Researcher: The target is an archaeal DUF1801 domain-containing protein, with this sequence: MLRRLRRTIQAAAPDAEEVLSYGMPAFRQRRILVYFAAFKDHCSLFVGSAGVRRQFSAELGPFMTGKGTARFTPDRPLPARLVTRIVKARVAEIAVRRAT

The starting design is a 72-residue minibinder: MNEYGLSPRAFRYARGFLAHQADELGGEARDPEMVELVQDQSIDALQDFGRKLSPRAIDFLRELFRELAARQ

How does it sit?

Modeller: All structures and binding outcomes here are computed, and no experiment supports them. The binder rests its first two helices on the target. Its Phe17 and Phe49 cover a hydrophobic patch that includes the target's Met24, Tyr35 and Phe46, while its Tyr13, Gly16 and His20 surround the target's Tyr22. Nearby, its Asp23, Glu24, Glu28 and Asp48 form salt bridges with target arginines. This design is the reference until a candidate beats it.

Researcher: What does G16P+F17Y do?

Modeller: That candidate is a much poorer predicted binder. In the first helix, Gly16's backbone hydrogen bond to the target's Tyr22 gives way to simple packing by proline. Tyr17 keeps the phenylalanine's partners. Proline may strain the helix, or the new hydroxyl may suit the hydrophobic patch badly, but the pair does not separate these possibilities.

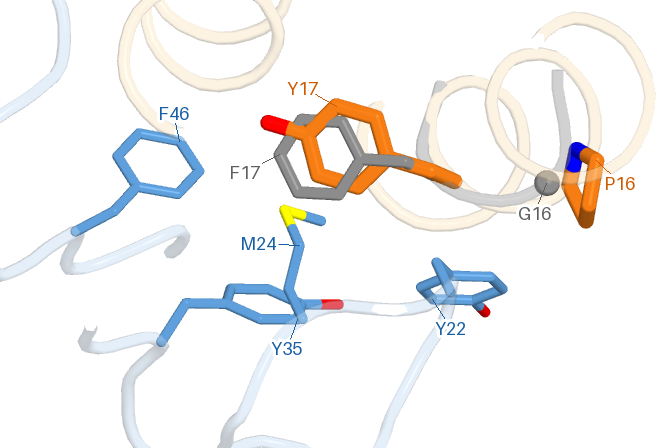
G16P+F17Y near the target's Tyr22, Met24, Tyr35 and Phe46, with old side chains gray, new ones orange and target residues blue. Here and below, any dashes link polar atoms that lie close in one sampled model; the text follows the consensus of the predictions, so the two can differ.

Researcher: How about Y13D+D48E?

Modeller: This is a better predicted binder, and it becomes the reference. Asp13 still touches the target's Tyr22 but no longer Gly23. On the second helix, Glu48 keeps the salt bridge to the target's Arg71 and the packing on Thr69, and hydrogen bonds to Thr65 in place of Ser44. Its extra reach may help, though either change could account for the gain.

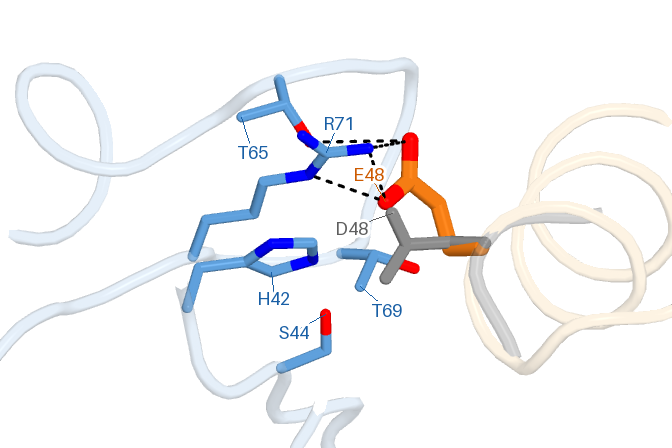
D48E beside the target's Ser44, Thr65, Thr69 and Arg71.

Researcher: And adding H20D?

Modeller: The candidate is a better predicted binder, so Asp20 is carried forward. His20, in the first helix, packs against the target's Tyr22 and Ile32. Aspartate gives up Ile32 but adds a hydrogen bond to Tyr22. The binder's neighbouring Gln21 also gains packing on the target's Phe46 and hydrogen bonds to Arg53 and the Gly48 backbone. The smaller side chain may let this stretch settle more closely.

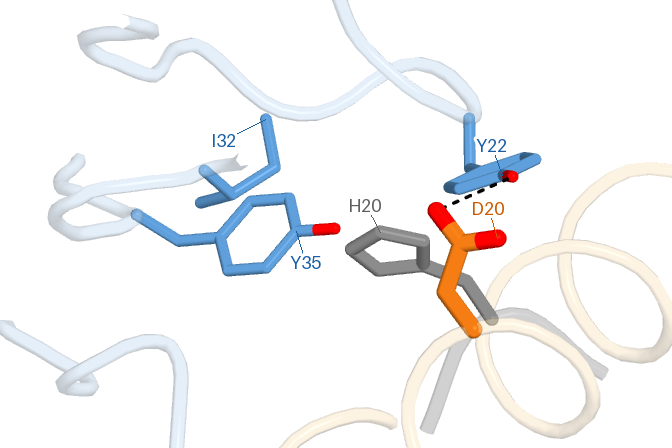
H20D with the target's Tyr22, Ile32 and Tyr35.

Researcher: Where does Q41F+E48H leave things?

Modeller: With a far poorer predicted binder. Gln41, in the second helix, hydrogen bonds to the target's Arg53 and Lys67 backbone, whereas phenylalanine only packs, against Phe46, Gly48, Ala50 and Arg53. His48 hydrogen bonds to the target's Ser44 and Thr69 but forfeits the Arg71 salt bridge. The binder's Gln21 loses its hydrogen bonds too. The new contacts apparently cannot replace these polar links.

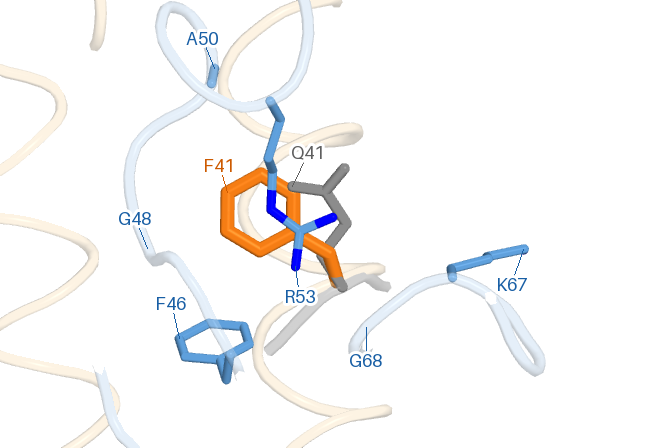
Q41F among the target's Phe46, Gly48, Ala50, Arg53 and Lys67.

Researcher: What happens with D13W?

Modeller: It is a much poorer predicted binder than the reference. Tryptophan keeps the aspartate's contact with the target's Tyr22, hydrogen bonds to that residue's backbone and reaches Met24. However, the binder's Phe17 loses its own contact with Tyr22. The bulky ring may be disturbing the packing a helical turn away.

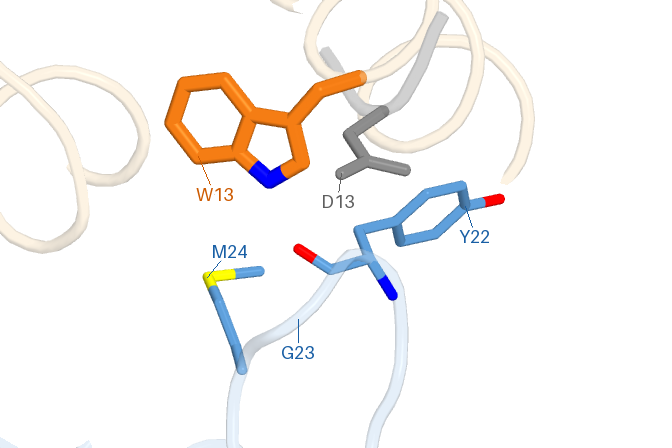
D13W next to the target's Tyr22, Gly23 and Met24.

Researcher: How does F17I fare?

Modeller: It gives a poorer predicted binder. Isoleucine retains the target's Tyr22 and Met24, but loses Tyr35 and Phe46, which the phenylalanine ring reaches. Being hydrophobic seems insufficient here, as a shorter, branched side chain covers less of the patch.

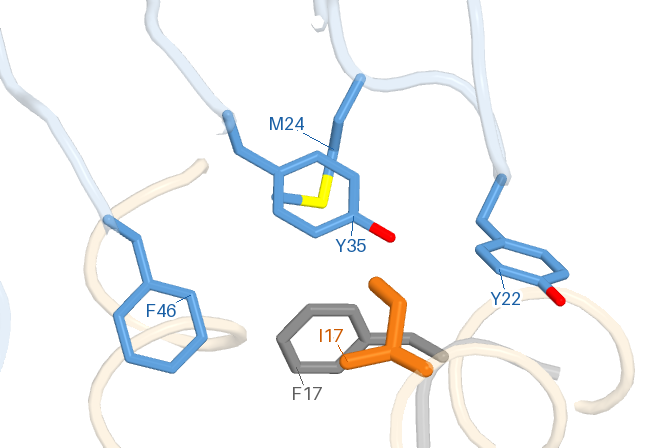
F17I facing the target's Tyr22, Met24, Tyr35 and Phe46.

Researcher: What about E28L?

Modeller: This candidate is a far poorer predicted binder. Glu28, in the loop between the two helices, forms a salt bridge with the target's Arg54, which leucine cannot do. The candidate has no reliable placement on the target, so its contacts are unknown. Losing the charge pair is a plausible cause.

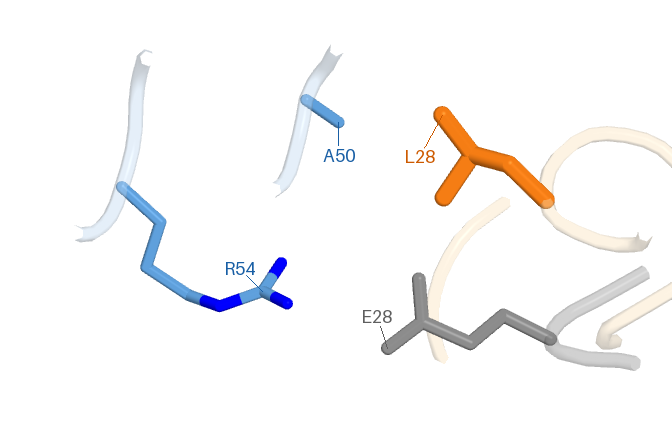
E28L overlaid on the reference's pose, near the target's Ala50 and Arg54.

Researcher: Suppose the changes are D13N+A45E.

Modeller: The result is a much poorer predicted binder, with an uncertain position on the target. In the reference, Asp13 touches the target's Tyr22, and Ala45, in the second helix, sits against the target's Phe46. Putting a larger, charged glutamate against that ring looks the likelier problem, but the asparagine may contribute.

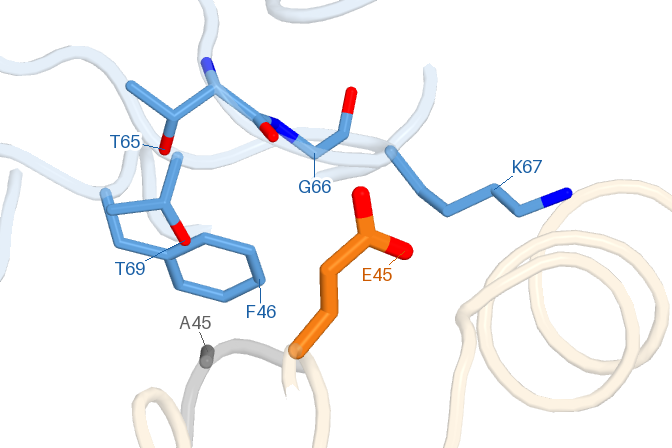
A45E superimposed on the reference's pose, by the target's Phe46, Thr65, Gly66, Lys67 and Thr69.

Researcher: What comes of F17Y+F49Y?

Modeller: A far poorer predicted binder. Tyr17 loses the target's Phe46. In the second helix, Phe49 lies against the target's Met24, Tyr35, Phe36, Ala37, Ser44 and Phe46, but Tyr49 keeps only Met24 and moves toward Pro25. The binder's Gln21 also loses contact. Hydroxyls are costly to bury without a hydrogen-bond partner, which may explain the shift.

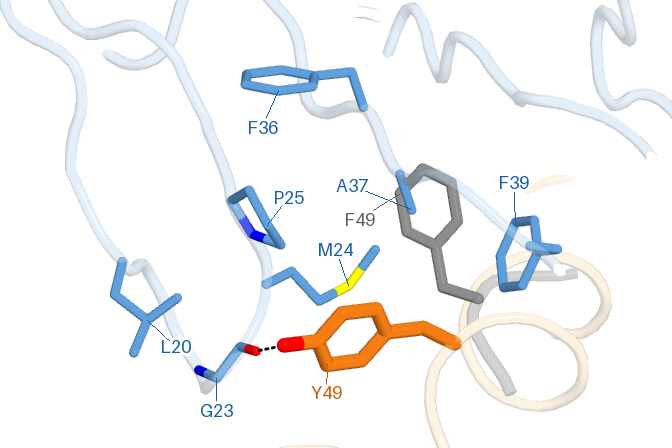
F49Y with the target's Met24, Pro25, Phe36 and Ala37.

Researcher: And D13Y+F49N?

Modeller: Against the reference, it is a much poorer predicted binder. Tyr13 regains its original contact with the target's Gly23 alongside Tyr22. Asn49 touches only the target's Met24, leaving the rest of the phenylalanine's pocket. A small polar amide probably fills this site badly, although the effect of restoring tyrosine cannot be separated out.

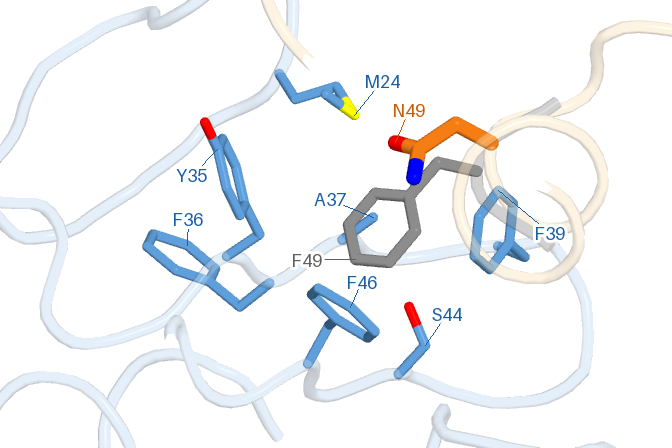
F49N amid the target's Met24, Tyr35, Phe36, Ala37, Ser44 and Phe46.

Researcher: What is the outcome for E24R?

Modeller: That makes a far poorer predicted binder. Glu24, in the first helix, pairs with the target's Arg31, Arg90 and Arg97, despite lying near Glu93. Arginine loses those salt bridges and puts positive charge beside Arg31 and Arg90, and the binder's Gln21 loses its contacts. Repulsion probably outweighs Arg24's new hydrogen bond to the target's Gly48 backbone.

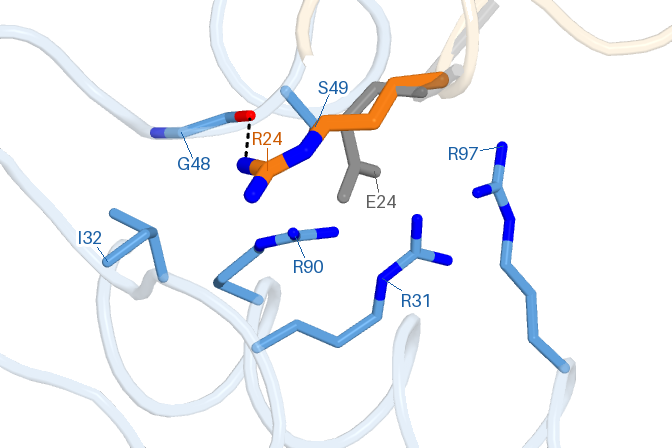
E24R near the target's Arg31, Gly48, Arg90 and Arg97.

Researcher: How does S42M+F49L compare?

Modeller: It is a much poorer predicted binder. Ser42, in the second helix, only grazes the target's Phe46, and methionine finds no lasting contact. Leu49 keeps most of the pocket but misses the target's Phe46, while the binder's Gln21 lets go of Phe46 and Arg53. Thinner coverage of Phe46 may matter, but these contacts do not fully explain so large a drop.

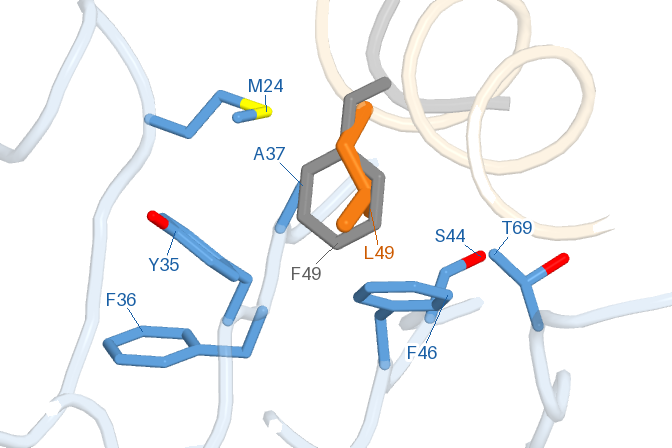
F49L by the target's Met24, Tyr35, Phe36, Ala37, Ser44 and Phe46.

Researcher: What does F17R+E48M give?

Modeller: A far poorer predicted binder, for which no dependable pose emerges. Arginine brings a charge to the position where Phe17 covers the hydrophobic patch. Methionine removes the charge that pairs Glu48 with the target's Arg71. Either mismatch could be responsible.

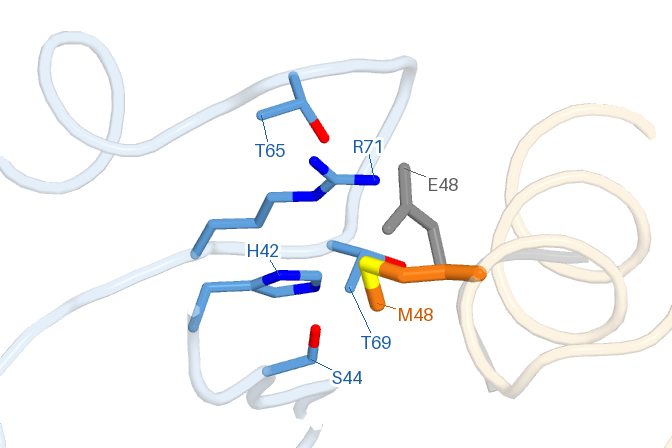
E48M laid over the reference's pose, near the target's Ser44, Thr65, Thr69 and Arg71.

Researcher: And F49M+R51M?

Modeller: This candidate is a better predicted binder and takes over as the reference. Met49 keeps all the phenylalanine's partners and adds the target's Leu45, perhaps because its flexible, nonpolar chain follows the pocket's shape. In the loop after the second helix, Met51 gives up Arg51's hydrogen bond to the target's Tyr22 backbone and makes no stable contact. The binder's Gln21 also loses its bond to the target's Arg53. Met49 is a tempting explanation, but neither change is tested alone.

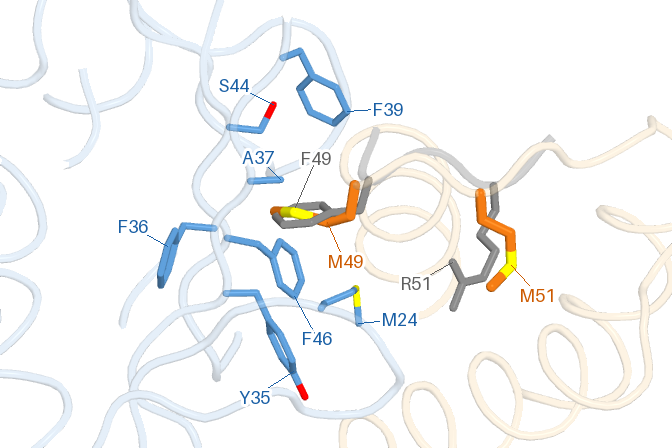
F49M and R51M, with the target's Met24, Tyr35, Phe36, Ala37, Ser44 and Phe46.

Researcher: What follows from L46V?

Modeller: The candidate is a poorer predicted binder. Leu46, in the second helix, just brushes the target's Met24, and valine has no consistent contact. The binder's Glu24 gains a salt bridge to the target's Arg97, so the contacts explain little. Valine is less favorable in helices and might weaken the binder's own packing.

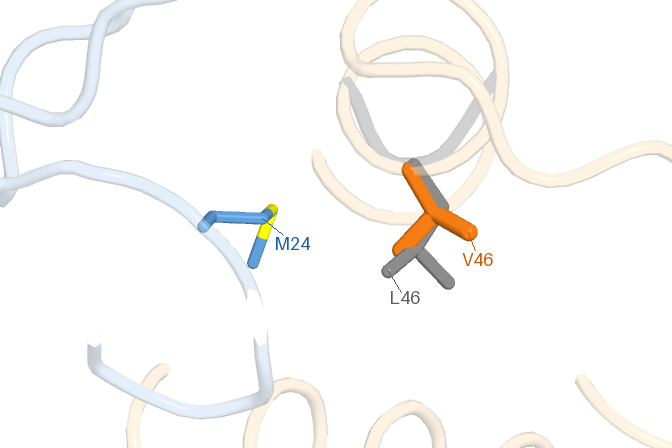
L46V beside the target's Met24.

Researcher: What about D23Y?

Modeller: It is about an equally good predicted binder, so the reference stays. Asp23, in the first helix, forms salt bridges with the target's Arg31 and Arg97, and its backbone hydrogen bonds to Arg97. Tyrosine trades these for packing on Arg31, while the binder's Glu24 picks up a salt bridge to Arg97. That may compensate for the loss.

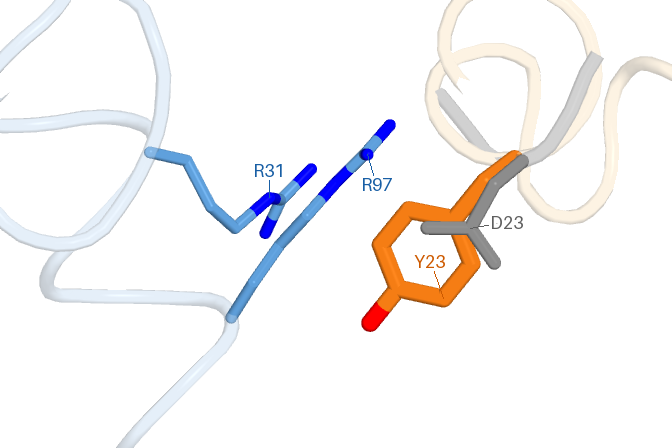
D23Y with the target's Arg31 and Arg97.

Researcher: Which design is best overall?

Modeller: The one carrying Y13D+H20D+D48E+F49M+R51M. It is a far better predicted binder than the start, and its interface is modelled with confidence. Its sequence is: MNEYGLSPRAFRDARGFLADQADELGGEARDPEMVELVQDQSIDALQEMGMKLSPRAIDFLRELFRELAARQ

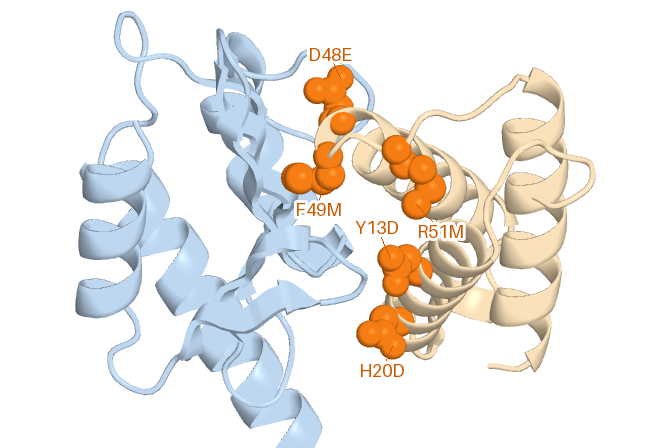
The whole final complex, with the target pale blue, the binder pale orange and side chains that differ from the start as orange spheres.

Researcher: So what does this target want from a binder?

Modeller: The predictions favor a well-filled hydrophobic centre bordered by acidic and polar side chains. At the centre, they favor phenylalanine at binder position 17 and methionine at 49, where phenylalanine also fits, covering the target's Met24, Tyr35 and Phe46. The binder's small Ala45 sits against Phe46 too, and leucine is preferred to valine at binder position 46.

Around the target's Tyr22, they favor aspartate at binder position 20, with Gly16 and Asp13 alongside. The target's arginines call for acids on the binder: Glu24 for Arg31 and Arg90, Glu28 for Arg54, and Glu48 for Arg71. The binder's Gln41 supplies hydrogen bonds to the target's Arg53 and Lys67 backbone, while binder position 23 tolerates tyrosine.

The clearest things to avoid on the binder are tryptophan at 13, isoleucine at 17, a positive charge at 24 and loss of the acid at 28. With less certainty, because the changes come in pairs, the predictions also disfavor proline at 16, polar or charged groups at 17, 45 and 49, leucine at 49, and giving up the polar links at 41 and 48.